The starting design was a 65-residue minibinder against the tRNA threonylcarbamoyladenosine biosynthesis protein TsaE.

Target: MSYWTLPDETATTALAQRFAAVVDGGLVLYLHGDLGAGKTSFARALLTALGVGERVKSPTYSLVESYRAGELTAWHLDLYRIADAGELEWLGLDALGDAAALVLVEWPERGAGALPAPDLVLELEHAGNGRRARAEPHSDRGRAVLGRLGEG

Starting design: DLPELSEEGRRELRKKIEFLLREAEKKFPDSEAVRMMAKRLRAAKNPSSKKLRGADRLVLHFLAQ

The two are predicted to dock like this:
Amino acid sequence: MSYWTLPDETATTALAQRFAAVVDGGLVLYLHGDLGAGKTSFARALLTALGVGERVKSPTYSLVESYRAGELTAWHLDLYRIADAGELEWLGLDALGDAAALVLVEWPERGAGALPAPDLVLELEHAGNGRRARAEPHSDRGRAVLGRLGEG
Amino acid sequence: DLPELSEEGRRELRKKIEFLLREAEKKFPDSEAVRMMAKRLRAAKNPSSKKLRGADRLVLHFLAQ
């Protein structure tokens, strides 16, 4: 279990850049936290750091975005506004869990039953004027990523 | 919560979805998400009305971008 204090958005970006350096083989990452806790900022910073080649979009109502970075495909899901988790089955997300894919899921509880199992759960919460992040591994791939984060 | 559509209603909704899907494929020719969605929708043999309504909403999400 790993823990970070994030006093400002620069700190959130720096953490995301560290994750980008260690997820080259893919990862299913669940992002938990209340509205405004930094989930979207972290996800965008991570995608930007992976060099997806185009400006990472920030549409208010985006349900799903996909990006390519070399051989890695990155998916960013924000399930806050989803009407029914069953809608997600048309995206074939179950096939992504073992692939070289980065799958970032905001509000994963809203997609229960239709998402690949997490490798890692990152919890973001408000902490004074900043944020606090805590990561829990849920697979061998998640444990390996956390171990690599500890190296640097 | 919505009732099951008649067979004709489901057929009409599938036609609408296929039209919207072709529009999404034109708008986003390089999207892996659109490609995978199209493959699964076209392979589905007799999806329920609930699944079809979900597909309709999902395709409209892509077209609204």
């Amino acid at each position: 279990m790993s823990y970070w204090t994030l006093p400002d958005e620069t700190a959130t970006t720096a953490l995301a850049q560290r994750f980008a350096a260690v997820v080259d083989g893919g990862l299913v990452l669940y992002l938990h936290g209340d509205l405004g806790a930094g989930k979207t900022s972290f996800a965008r910073a991570l995608l930007t750091a992976l060099g997806v080649g185009e400006r990472v979009k920030s549409p208010t109502y985006s349900l799903v975005e996909s990006y390519r970075a070399g051989e890695l495909t990155a998916w960013h899901l924000d399930l806050y506004r989803i009407a029914d988790a069953g809608e997600l089955e048309w995206l074939g997300l179950d096939a992504l869990g073992d692939a070289a894919a980065l799958v970032l899921v905001e509000w994963p509880e809203r997609g229960a039953g239709a998402l690949p199992a997490p490798d890692l759960v990152l919890e973001l919460e408000h902490a004074g004027n900043g944020r606090r992040a805590r990561a829990e591994p849920h697979s061998d791939r998640g444990r390996a990523v956390l171990g690599r984060l500890g190296e640097g | 919560d919505l009732p099951e559509l008649s067979e004709e209603g489901r057929r009409e909704l599938r036609k609408k979805i296929e039209f919207l899907l072709r529009e999404a494929e034109k708008k986003f020719p390089d999207s892996e998400a659109v490609r995978m969605m199209a493959k699964r929708l076209r392979a589905a043999k007799n999806p329920s009305s609930k699944k079809l309504r979900g597909a309709d909403r999902l395709v409209l999400h892509f077209l609204a971008q």

Binder helices 2 and 3 and their connecting loop surrounded W90, on a target helix, with R40, L41, A44, P47, K51 and A55. Helix 2 also covered target strand residue W75, while K50, K51 and R57 on helix 3 paired with target D84, E89 and E87, respectively. All structures and binding effects here were computed, not measured.

## Mutant 1: M36F, L58F

Binder M36 touched target W75 and G92, and L58 touched target L91. With phenylalanine at both, predicted affinity decreased sharply against the incumbent, the best design so far. No reliable pose emerged; either ring may have crowded the interface.

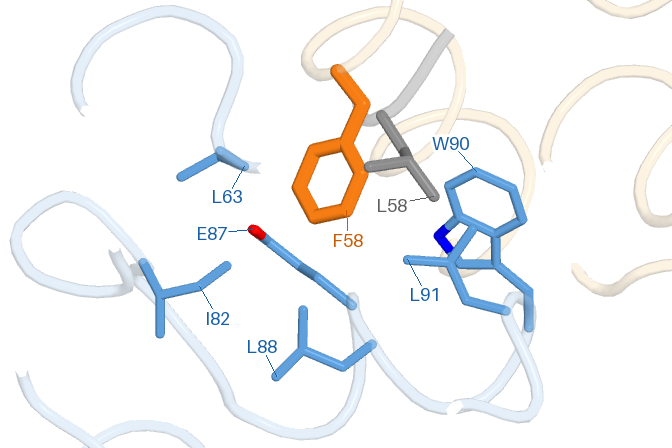
L58F near target L63, E87 and L91, with the old side chain gray, the new orange and target residues blue. Dashes in these pictures mark polar contacts in a single prediction; the description keeps to bonds found in a majority of the models.

## Mutant 2: R40F, K51Y, H61L

R40 and K51 flanked target W90, with K51 also bridging to E89, while H61 hydrogen-bonded to the target backbone at L63 and V64. Replacing all three was predicted to weaken binding greatly. Placement became uncertain, possibly through lost polar contacts.

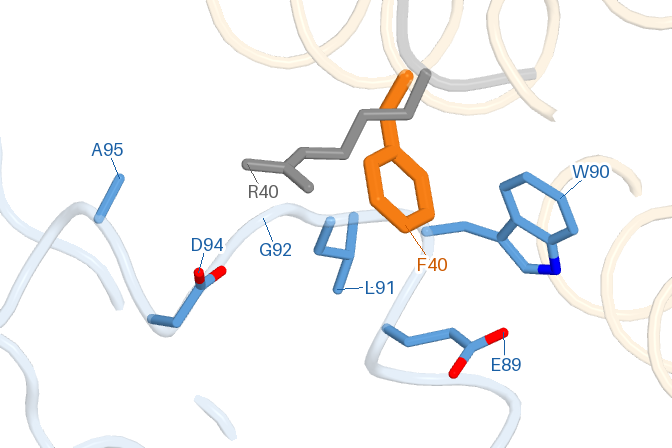
R40F, overlaid on the earlier pose, near target W90 and G92.

## Mutant 3: L41P

L41 rested against target W90. The proline mutant was expected to be a far weaker binder and had no dependable pose. Proline lacks a backbone amide hydrogen and probably disrupted helix 2.

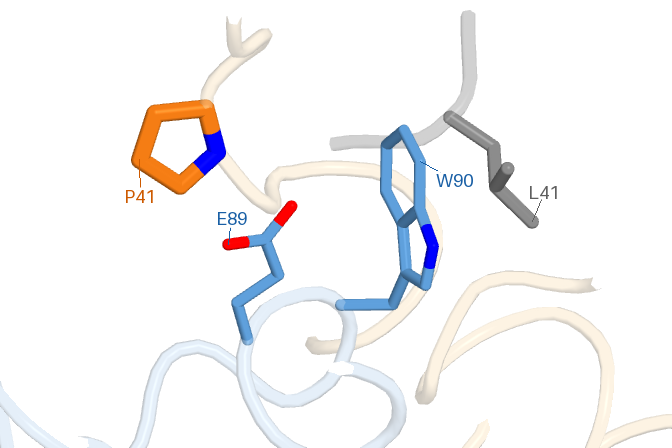
L41P, overlaid on the earlier pose, beside target E89 and W90.

## Mutant 4: R40N

R40 lay against target W90 and G92. Predicted affinity increased with asparagine, and this mutant became the incumbent. N40 kept the W90 packing and hydrogen-bonded to that residue's backbone, suggesting that a short amide suited the site. Binder E32 and A33 gained backbone hydrogen bonds to target S66, although H61 lost its bond to target L63 and F62 left target L91.

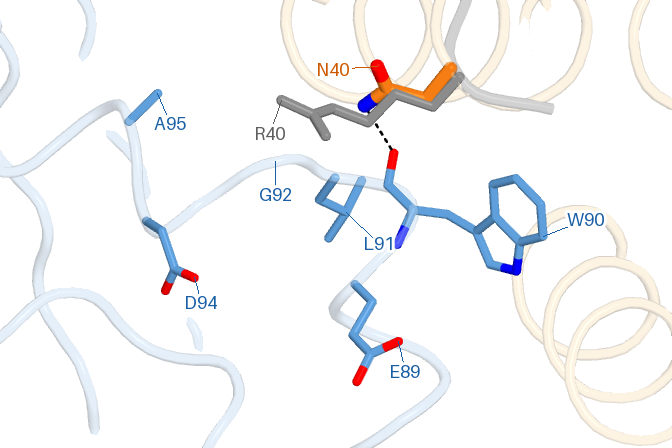
R40N beside target W90, L91 and G92.

## Mutant 5: A55S

The methyl group of A55 met target W90. Serine was predicted to weaken binding markedly, and no clear pose remained. Burying a hydroxyl against the indole ring may have been costly.

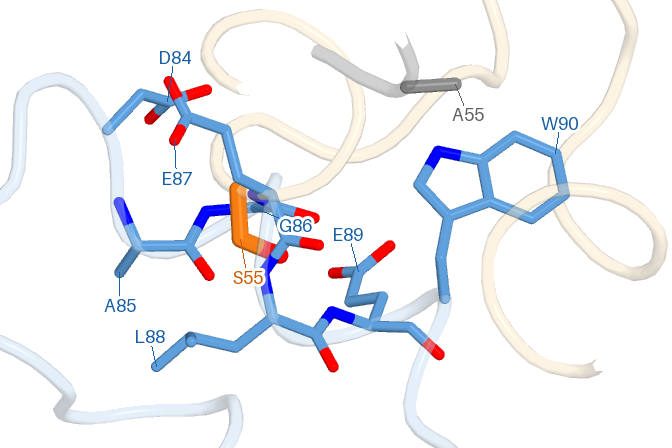
A55S, overlaid on the earlier pose, near target E87 and W90.

## Mutant 6: E32D, A55I

E32 contacted target S66, T73 and W75, and A55 touched target W90. Predicted affinity decreased steeply. In a shifted pose, D32 hydrogen-bonded to S66 but approached the like charge of target E65, while binder L58 lost target L91. I55 still touched W90, so its bulk, the repulsion or both may have been responsible.

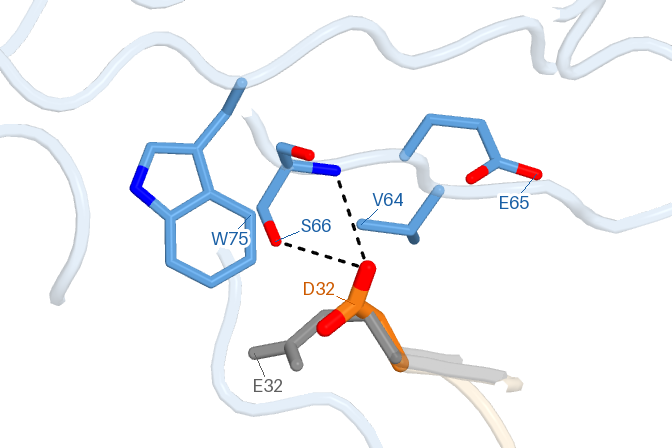
E32D near target E65, S66 and W75, with the old binder overlaid on the new pose.

## Mutant 7: E32D, A33L, N40V

E32 and A33 both contacted target S66 and W75, and N40 bonded to the backbone of target W90. This combination was expected to be a much weaker binder. Its pose was unresolved, but valine's side chain cannot make asparagine's hydrogen bond, one plausible cost.

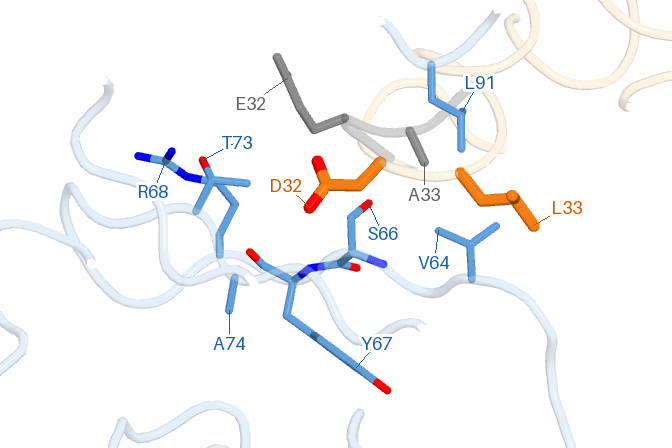
A33L and E32D, overlaid on the earlier pose, near target V64, S66 and T73.

## Mutant 8: L41F, L58F, H61Y

L41 touched target W90, L58 met target L91, and H61 contacted target S62, L63 and V64. Predicted affinity decreased. Both phenylalanines kept the leucines' partners. The binder's new tyrosine lay against target L63 and R81 and bonded to the backbone of target Y61 instead of V64. These contacts did not clearly explain the decline.

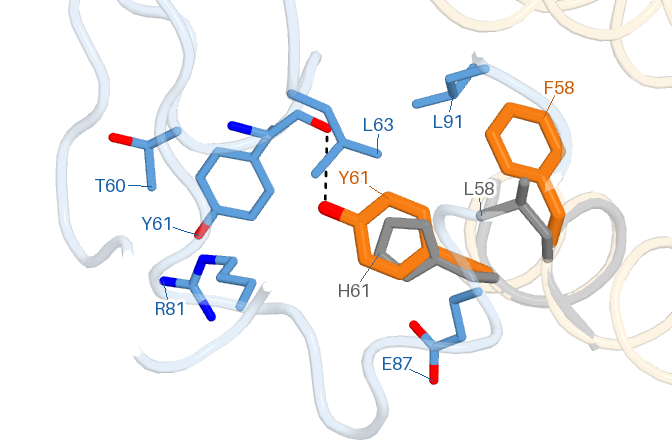
H61Y and L58F near target Y61, R81 and L91, with the old binder overlaid on the new pose.

## Mutant 9: M36Y, K51L

M36 touched target W75, while K51 engaged target E89 and W90. Together the substitutions were predicted to weaken binding severely. With no trustworthy pose, tyrosine's bulk and the lost positive charge remained only candidate causes.

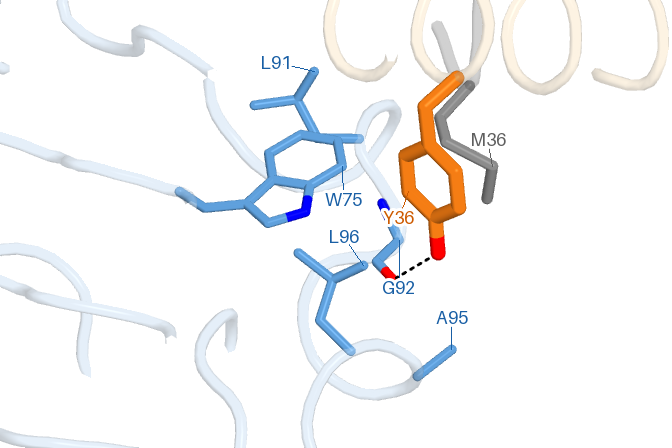
M36Y near target W75, L91 and G92.

## Mutant 10: L41F, G54A, D56M

L41 contacted target W90, G54 only grazed target E87 and W90, and D56 had no consistent partner. The mutant was expected to be a stronger binder, and all three substitutions were carried forward. F41 stayed on W90, A54 packed against E87, and binder H61 gained a hydrogen bond to E87; M56 made no lasting target contact. Closer packing or a steadier helix 3 may have helped, though no substitution was isolated.

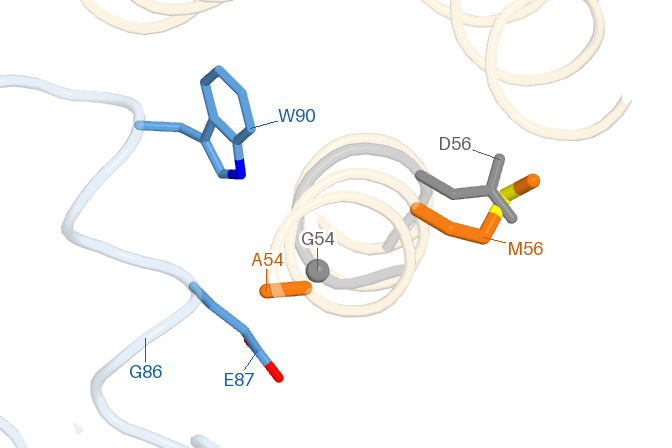
G54A and D56M with target G86, E87 and W90.

## Mutant 11: E32D, F41I

E32 reached target S66, T73 and W75, and F41 lay on target W90. Predicted affinity was essentially unchanged, so the incumbent stayed. D32 only brushed S66 and W75, while I41 retained W90, suggesting that position 41 did not require an aromatic ring.

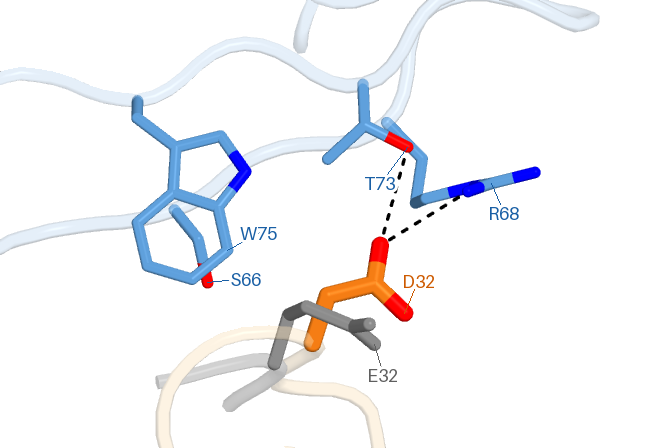
E32D near target S66, T73 and W75.

## Mutant 12: E32W, K51V

E32 sat against target S66, T73 and W75, and K51 against target W90. A large decrease in predicted affinity followed. V51 preserved the W90 packing and backbone bond, and W32 met target V64, W75 and L93. However, the pose moved and binder A33 and M36 lost W75, perhaps displaced by the new indole.

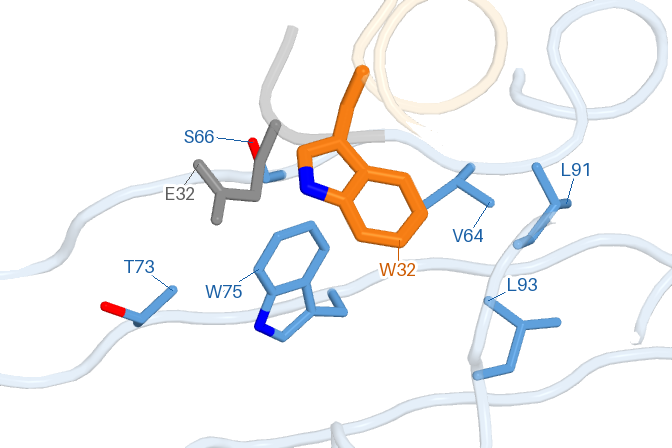
E32W among target V64, W75 and L93.

## Mutant 13: N40M, F41K, H61V

N40 and F41 held target W90, while H61 touched target L63 and bonded to E87. The substitutions were predicted to weaken binding drastically, leaving no credible pose. Removing hydrogen-bonding side chains and placing a charge beside W90 could each have contributed.

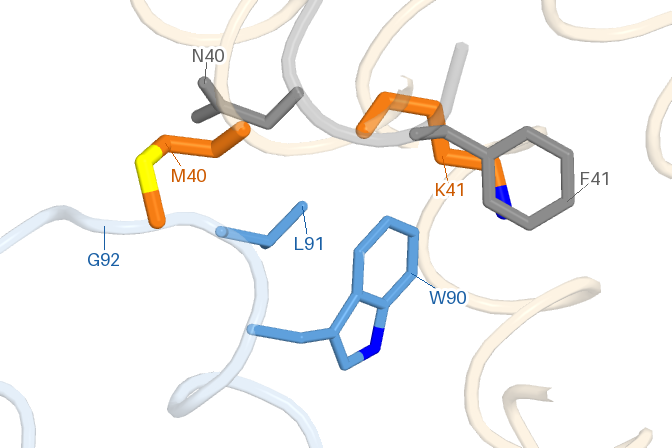
N40M and F41K near target W90, L91 and G92.

## Mutant 14: E32Y, M36V, L58K

E32 and M36 shared target W75, and L58 lay against target E87 and L91. The result was expected to be a far weaker binder. It could not be placed reliably; lysine in a leucine's packing site was one possible cause.

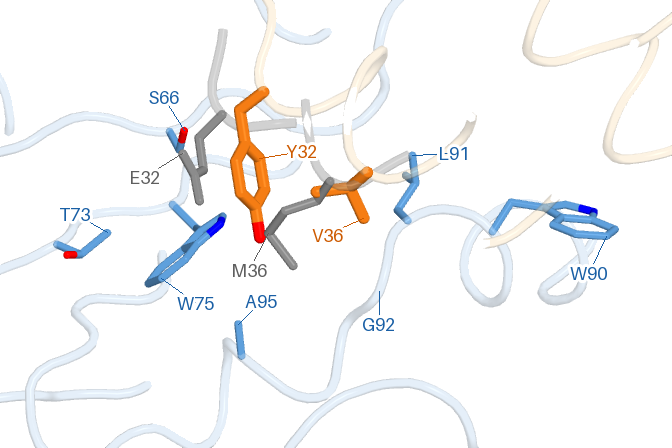
E32Y and M36V near target S66, W75 and L91.

## Mutant 15: R57H, L58G

R57 formed a salt bridge with target E87, and L58 touched target E87 and L91. Predicted affinity decreased greatly. H57 still touched E87 without the salt bridge, and G58 scarcely reached the target. Lost charge pairing, lost packing and glycine's flexibility probably outweighed new contacts from binder M37 and A54.

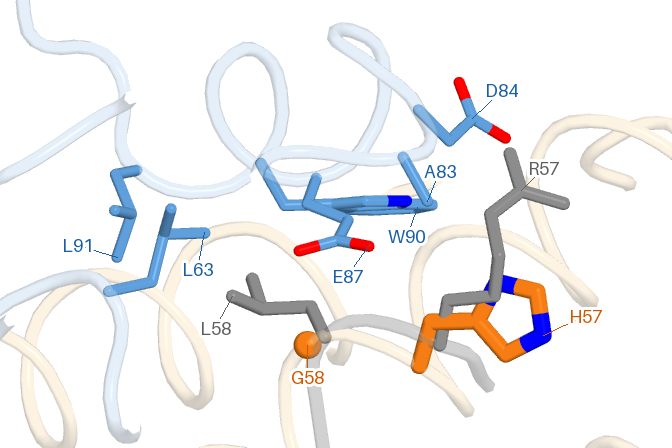
R57H and L58G near target D84, E87 and L91.

## Mutant 16: H61R, F62L

H61 touched target L63 and hydrogen-bonded to E87, while F62 rested on target V64. The pair was predicted to strengthen binding and was kept. R61 packed against target L63 and I82, bonded to the R81 backbone and formed a salt bridge with E87. L62 met target L63, and binder E32 and A33 rearranged along the target strands. Arginine's reach and charge plausibly helped, though its effect was not separated from leucine's.

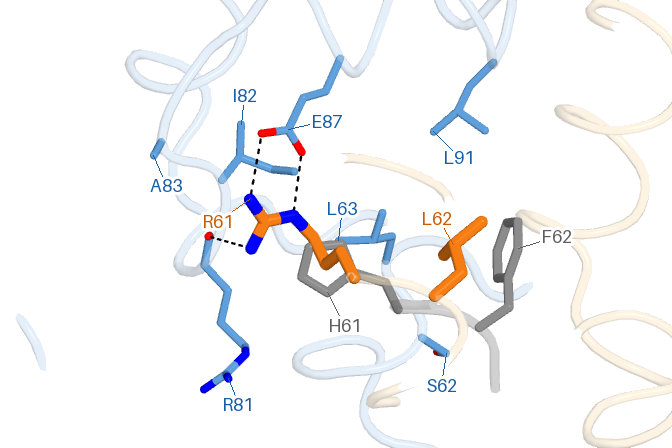
H61R and F62L near target L63, R81, I82 and E87.

## Final design and target preferences

Mutant 16 was best overall, carrying R40N, L41F, G54A, D56M, H61R and F62L. It was expected to be a much stronger binder than the start, with a confidently modelled interface.

Final design: DLPELSEEGRRELRKKIEFLLREAEKKFPDSEAVRMMAKNFRAAKNPSSKKLRAAMRLVLRLLAQ

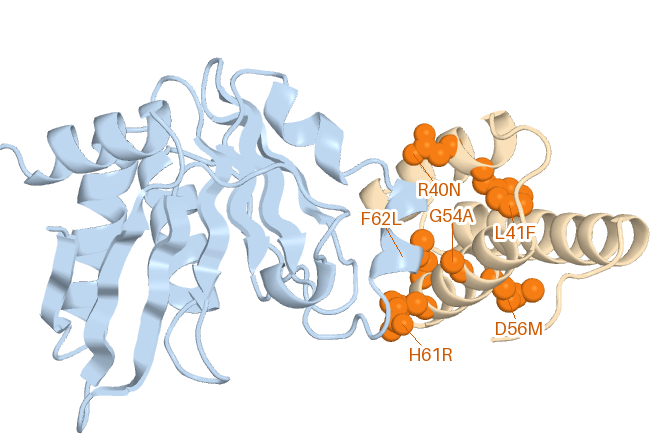
The final complex, with the target pale blue, the binder pale orange and side chains changed from the start as orange spheres.

The predictions favored enclosing target W90 with a short hydrogen-bonding amide at binder position 40, a hydrophobic side chain at 41 and alanine at 55, supported by A44, P47 and K51. They also favored arginines at binder 57 and 61 by the target's acidic D84/E87 patch, methionine at 36 and leucine at 58 against target L91, and leucine at 62 against target L63.

The clearest things to avoid were proline at 41 and serine at 55, each tested alone. Aromatic rings at binder 32, 36 or 58, isoleucine at 55, lysine at 41 or 58, and loss of the positive charge at 51 or 57 were also disfavored, but were only tested alongside other substitutions.